# Fitting an antibody Fv to an anti-sigma factor antagonist

This site on the anti-sigma factor antagonist posed a mixed chemical problem: hydrophobic side chains lay among charged groups and exposed backbone. An antibody had to cover the greasy patches while compensating the polar groups for the water it displaced. All structures and binding effects here were computed, not measured.

Target: MNMNKNEKFTATTQVENGTCTVYLRGELDLSVAQDFRQVMEPLAVNEKQDLVMNLKDLKYIDSTGIGILLSILKTRHGMAAGFLVTEVPDQIQKLFDMTGIAKFFAAQENTQ

Starting Fv: VH: QVQLQESGPGLVKPSQTLSLTCSFSGFSPDESDARDGWIRQPSGKGLEWLAYILYSGKTSYNPSLKSRLTISKDTSKNQVSLKITSVTAADTAVYFCARTTLKMRSYWGQGTLVTVSS VL: DIQMTQSTSSLSASVGDRVTITCRASQRISIRLAWYQQKPGKAVKLLIYYISTLASGVPSRFSGSGSGTDYTLTISSLQQEDFATYFCQQSYNRTVTFGQGTKLEIK

Numbering is sequential along each chain and follows no antibody scheme.

## 1. Serine in place of heavy-chain Leu54

Leu54, in CDR-H2, rested against target Met79 and Ala80. With serine, predicted binding weakened relative to the starting design, which remained the running best. No reliable pose emerged, so the cause was unclear.

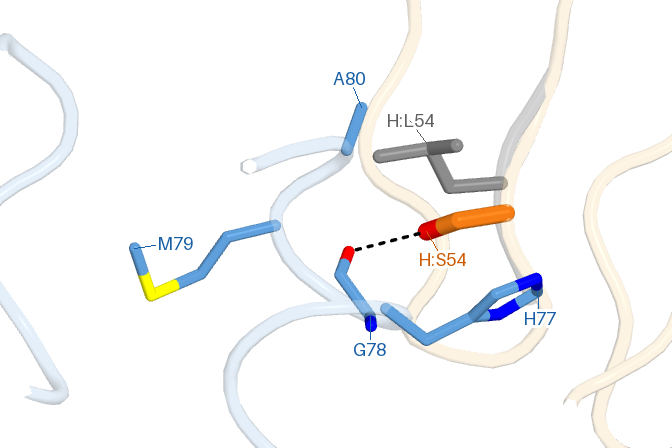
Serine (orange) in place of heavy-chain Leu54 (gray), with target Met79 and Ala80 in blue. Only one of the repeated predictions is pictured each time, with dashes for its possible hydrogen bonds; only those that persist from model to model count as bonds in the text.

## 2. Tyrosine in place of light-chain Thr53

Thr53, in CDR-L2, only grazed target Leu84, Ala106 and Gln108. Modelled binding after the mutation was stronger, and tyrosine was carried forward. It lay against target Leu84 and the loop from Ala106 to Glu109, hydrogen-bonding to Thr86 and Glu109. Neighbouring light-chain Ser52 also gained hydrogen bonds to target Glu109 and Asn110. The ring probably filled a gap that threonine could not span.

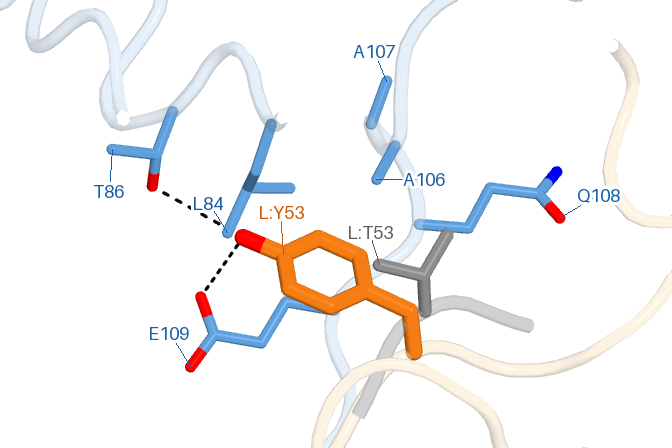
Tyrosine in place of light-chain Thr53, with target Leu84, Thr86 and Ala106 to Glu109.

## 3. Tyrosine in place of light-chain Ser52

Ser52, in CDR-L2, touched and hydrogen-bonded to target Glu109 and paired backbone to backbone with Asn110. Once tyrosine went in, the predicted interaction was severely undermined. The complex could not be placed reliably, but a ring may have crowded the closely paired backbones.

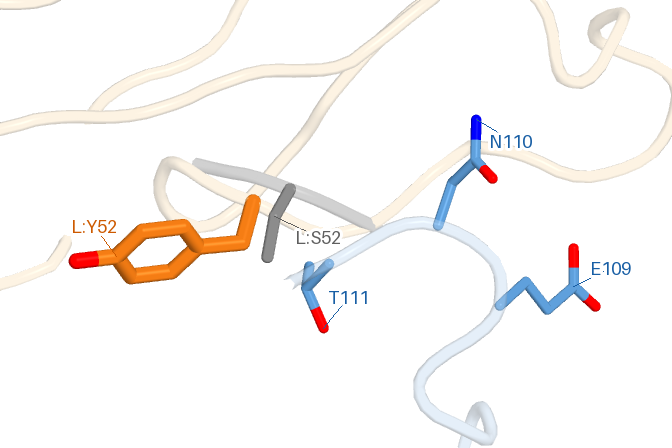
Tyrosine in place of light-chain Ser52, with target Glu109, Asn110 and Thr111.

## 4. Valine in place of heavy-chain Leu102

Leu102, in CDR-H3, nestled against target His77 and Phe104. With valine, computed binding weakened sharply relative to the running best. There was no dependable pose, though a shorter, beta-branched side chain plausibly could not reach both rings.

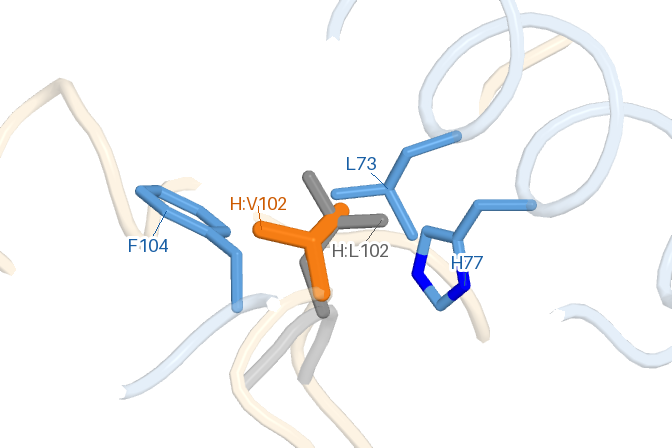
Valine in place of heavy-chain Leu102, with target Leu73, His77 and Phe104.

## 5. Threonine in place of heavy-chain Leu102

This trial replaced the same leucine beside target His77 and Phe104. Predicted binding afterwards was much weaker, again without a trustworthy pose. Threonine resembles valine in shape, so lost reach may have mattered even apart from the added polarity.

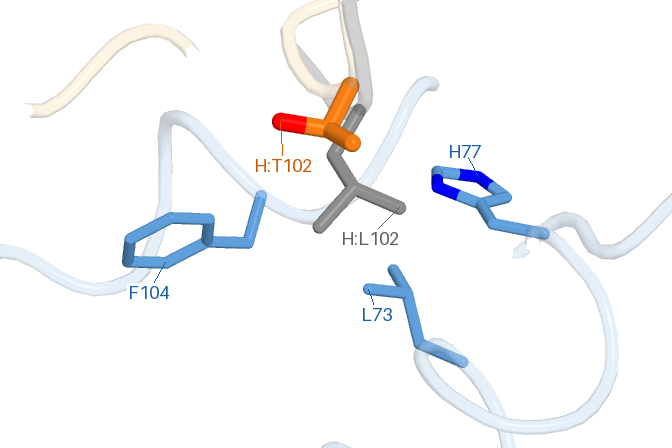
Threonine in place of heavy-chain Leu102, with target Leu73, His77 and Phe104.

## 6. Methionine in place of light-chain Ser52

A flexible side chain replaced the serine that held target Glu109 and Asn110. Once this mutation was made, the modelled interaction was badly undermined, and the pose was uncertain. Methionine lacks serine's hydroxyl and needs more room, and either could have hurt.

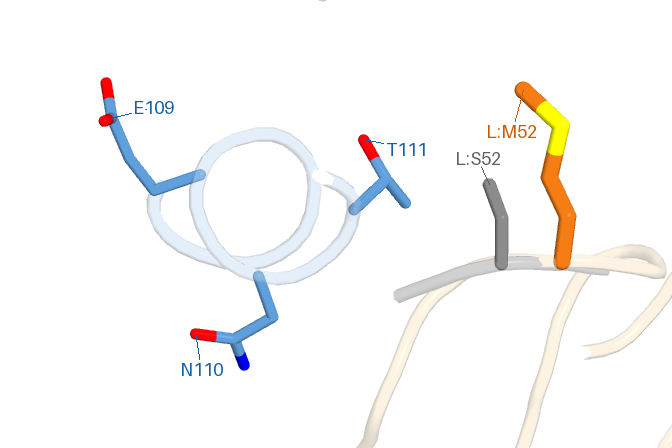
Methionine in place of light-chain Ser52, with target Glu109, Asn110 and Thr111.

## 7. Alanine in place of heavy-chain Leu54, serine in place of heavy-chain Lys103

Leu54 touched target Met79 and Ala80, while the CDR-H3 lysine lay against target Phe104 and the target's own Lys103, bringing two positive charges together. Predicted binding improved greatly relative to the running best, and both mutations were kept.

Alanine settled against target Gly78, and serine retained the lysine's partners without its charge. Heavy-chain Arg35 gained contact with target His77 and Ala80, as did heavy-chain Ser56 with target Gly78. Relieved repulsion and a closer fit were both plausible, but neither mutation was tested alone.

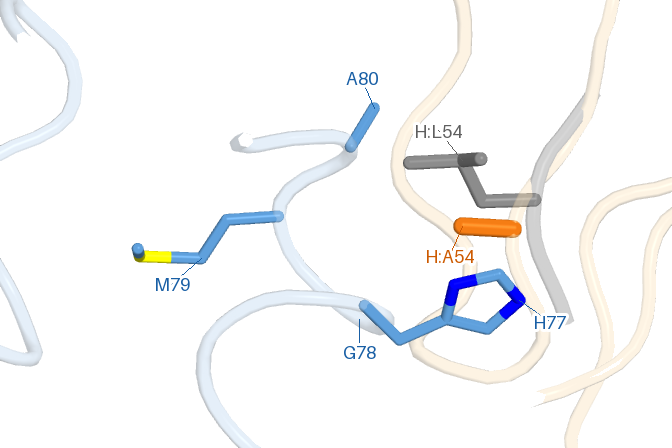
Alanine in place of heavy-chain Leu54, with target His77 to Ala80.

## 8. Isoleucine in place of light-chain Tyr50

Tyr50, in CDR-L2, covered target Phe83 and Leu84 and hydrogen-bonded to the Phe83 backbone. Computed binding after the mutation was far weaker. Isoleucine kept only the Leu84 contact, and light-chain Tyr53 lost touch with target Gln108. Hydrophobic bulk alone apparently could not satisfy this strand.

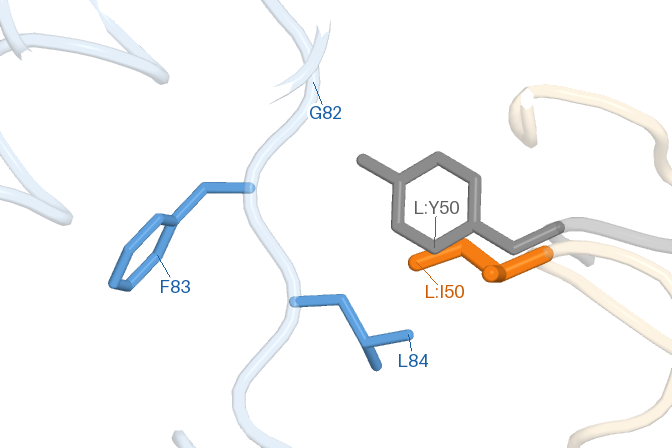
Isoleucine in place of light-chain Tyr50, with target Gly82, Phe83 and Leu84.

## 9. Asparagine in place of heavy-chain Ala54, glutamate in place of light-chain Tyr49

Ala54 sat against target Gly78, and Tyr49, in the framework, just brushed target Ala107. Once both mutations were made, the predicted interaction was undermined. Asparagine hydrogen-bonded to the Gly78 backbone, but heavy-chain Ser56 lost its own bond there, and glutamate found no steady partner. The new bond may have been merely a trade, though the two mutations' effects could not be separated.

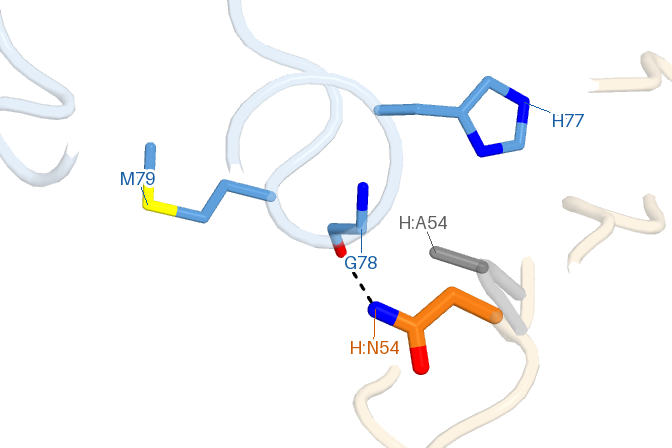
Asparagine in place of heavy-chain Ala54, with target His77, Gly78 and Met79.

## 10. Glutamate in place of heavy-chain Ser103

Ser103 touched target Lys103 and Phe104. With glutamate, modelled binding weakened relative to the running best. Both contacts survived and a salt bridge to the lysine formed, so contacts did not explain the loss. Stripping water from the carboxylate may have cost more than the bridge returned.

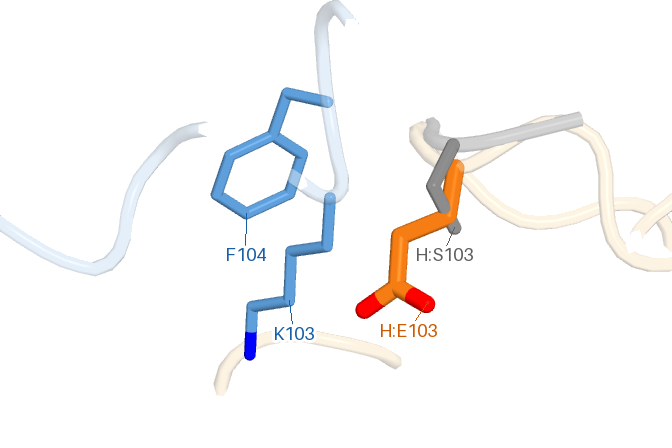
Glutamate in place of heavy-chain Ser103, with target Lys103 and Phe104.

## 11. Serine in place of light-chain Tyr50

Tyr50 lay across target Phe83 and Leu84, bonded to the former's backbone. Predicted binding after the mutation was weaker. Serine lost that bond and scarcely reached Leu84. Together with the isoleucine result, this suggested that the position needed both tyrosine's length and its hydroxyl.

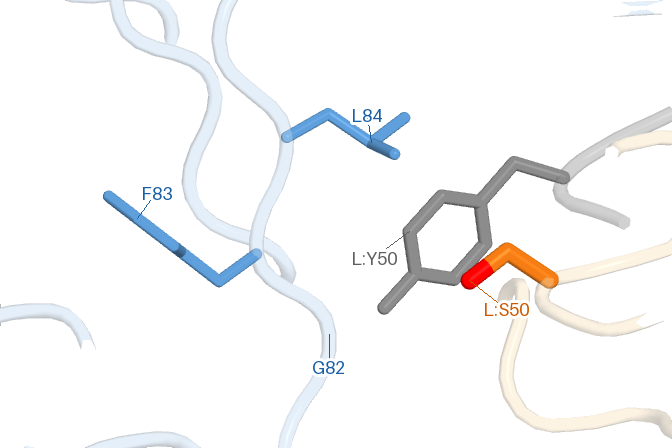
Serine in place of light-chain Tyr50, with target Gly82, Phe83 and Leu84.

## 12. Methionine in place of light-chain Ser52

This mutation was repeated on the running best from trial 7, where Ser52 still held target Glu109 and Asn110. Once it was made, the computed interaction was undermined. Methionine only skimmed Asn110, and light-chain Leu54, Ser60 and Ser63 lost contacts with target Gln108 or Asn110. The extra bulk probably pushed the target's tail away.

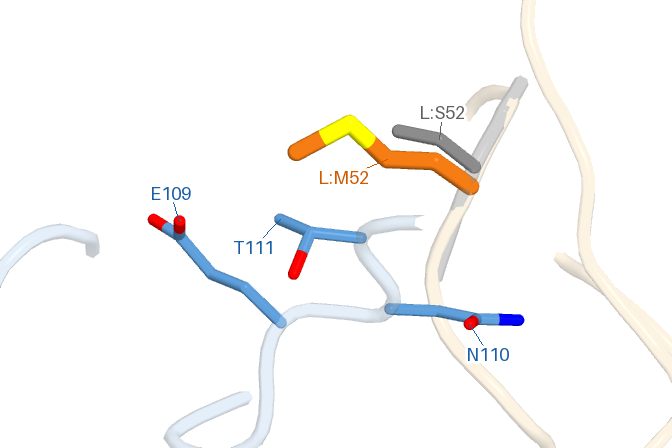
Methionine in place of light-chain Ser52, with target Glu109, Asn110 and Thr111.

## 13. Threonine in place of heavy-chain Tyr55, arginine in place of light-chain Ser52

Tyr55, in CDR-H2, bonded to the backbone of target Lys74 and touched His77 and Gly78, while Ser52 held target Glu109 and Asn110. Predicted binding weakened relative to the running best. Threonine hardly reached the helix. Arginine kept the backbone pairing and touched target Glu109 and Thr111, but lacked the Glu109 hydrogen bond. Either mutation could have been responsible.

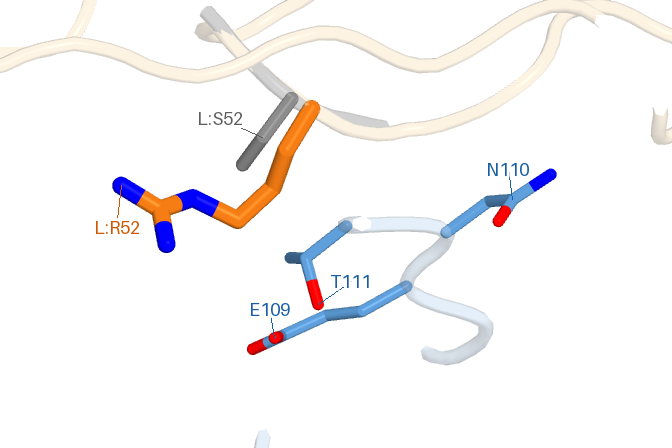
Arginine in place of light-chain Ser52, with target Glu109, Asn110 and Thr111.

## 14. Arginine in place of light-chain Tyr53

Tyr53 covered target Leu84 and Ala107 to Glu109, and hydrogen-bonded to Thr86. Modelled binding after the mutation was weaker. Arginine lost the Gln108 contact, kept the others and added bonds to the backbones of target Val85 and Ala107. Those bonds perhaps failed to repay the cost of confining a flexible, charged side chain.

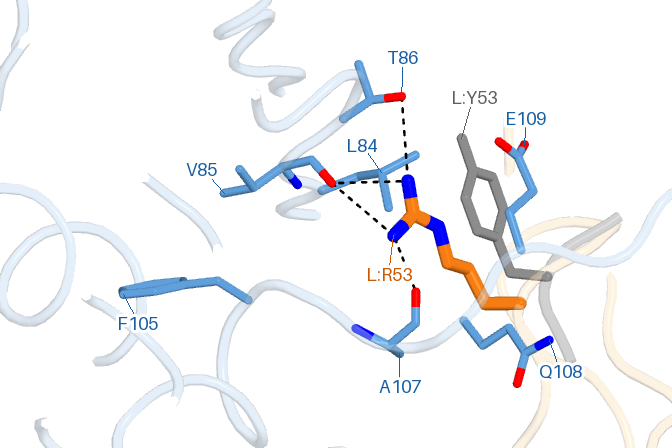
Arginine in place of light-chain Tyr53, with target Leu84 to Thr86 and Ala107 to Glu109.

## 15. Asparagine in place of light-chain Tyr53

The same tyrosine bridged the target's Leu84 strand and its tail. Once asparagine replaced it, the predicted interaction was severely undermined. Only glancing contacts with target Leu84, Ala107 and Gln108 remained, and light-chain Ser52 lost its hold on target Glu109. The ring seemed to support its neighbour's contacts as well as its own.

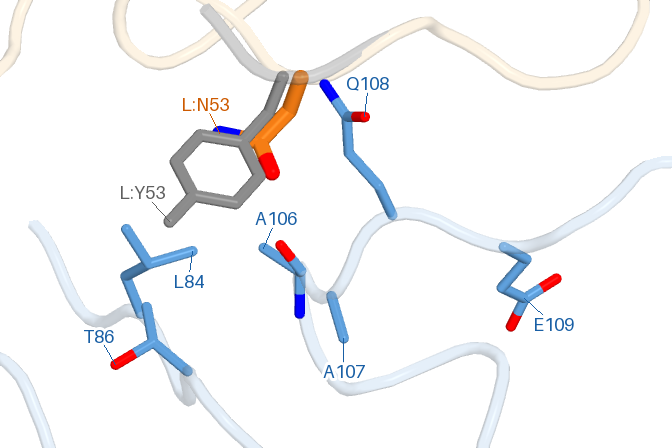
Asparagine in place of light-chain Tyr53, with target Leu84, Thr86 and Ala106 to Glu109.

## 16. Threonine in place of heavy-chain Leu102, histidine in place of light-chain Ile31

Leu102 now touched target Leu73, Lys74, His77 and Phe104, while Ile31, in CDR-L1, leaned on target Asp50. Computed binding after both mutations was much weaker, with no reliable pose. Threonine had already been damaging alone, so histidine's effect remained unknown.

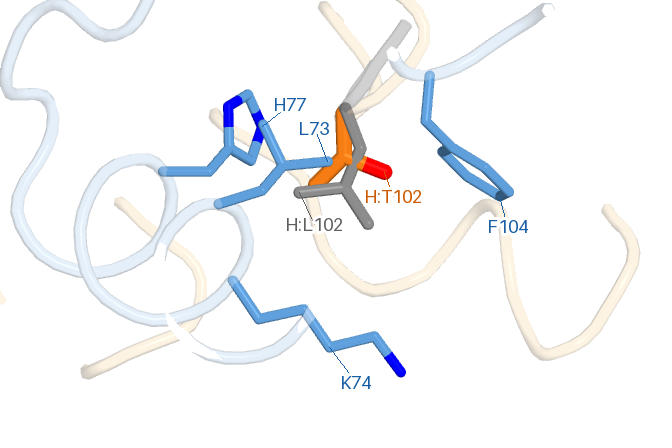
Threonine in place of heavy-chain Leu102, with target Leu73, Lys74, His77 and Phe104.

## 17. Asparagine in place of light-chain Ser30

Ser30, in CDR-L1, hydrogen-bonded to target Thr19 and Asp50. Once asparagine went in, the predicted interaction was strengthened, and the mutation was kept. It rested against target Gly18 and Asp50 and bonded to the Lys48 backbone.

Light-chain Ile31 gained a hydrogen bond to target Asp50, as did heavy-chain Arg35 and Thr101 to target His77, while heavy-chain Tyr55 and Ser56 lost contacts around target Gly78. The benefit may therefore have come from a shift across the interface.

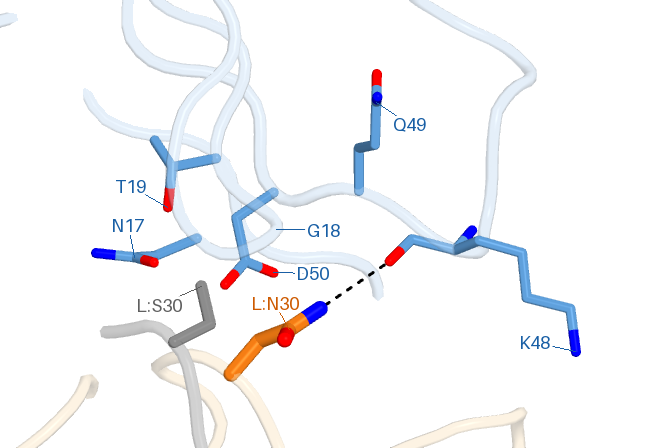
Asparagine in place of light-chain Ser30, with target Gly18, Thr19, Lys48 and Asp50.

## What the predictions favored

The best design came from trial 17 and was predicted to bind far better than the start. It carried heavy-chain Ala54 and Ser103 with light-chain Asn30 and Tyr53.

Final Fv: VH: QVQLQESGPGLVKPSQTLSLTCSFSGFSPDESDARDGWIRQPSGKGLEWLAYIAYSGKTSYNPSLKSRLTISKDTSKNQVSLKITSVTAADTAVYFCARTTLSMRSYWGQGTLVTVSS VL: DIQMTQSTSSLSASVGDRVTITCRASQRINIRLAWYQQKPGKAVKLLIYYISYLASGVPSRFSGSGSGTDYTLTISSLQQEDFATYFCQQSYNRTVTFGQGTKLEIK

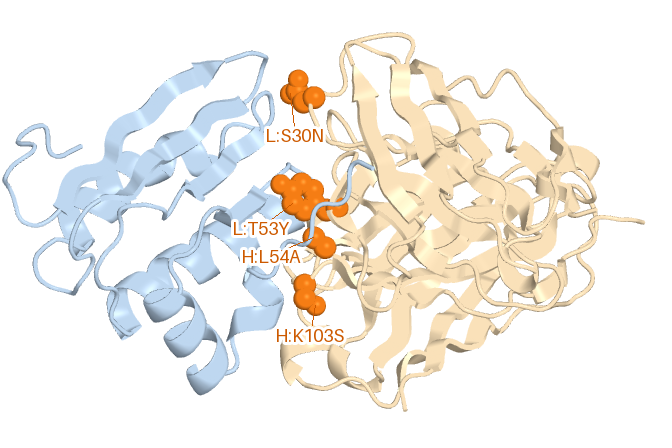
The final complex, with the target pale blue, the binder pale orange and side chains that differ from the start as orange spheres.

Along the target's strand and tail, the predictions favored tyrosines at light-chain positions 50 and 53, with a small serine at 52 where the backbones paired. Near target Asp50, they preferred asparagine to serine at light-chain position 30. Against the helices, they favored leucine at heavy-chain position 102, reaching target His77 and Phe104, and small, neutral residues at heavy-chain positions 54 and 103, specifically alanine and serine taken together. Salt bridges from heavy-chain Asp33 and light-chain Arg32 and Arg94 appeared in both the starting and final designs but went untested.

The predictions argued against replacing either light-chain tyrosine, enlarging light-chain Ser52, shortening heavy-chain Leu102 or putting a charge at heavy-chain position 103. An added hydrogen bond or salt bridge did not by itself ensure stronger predicted binding.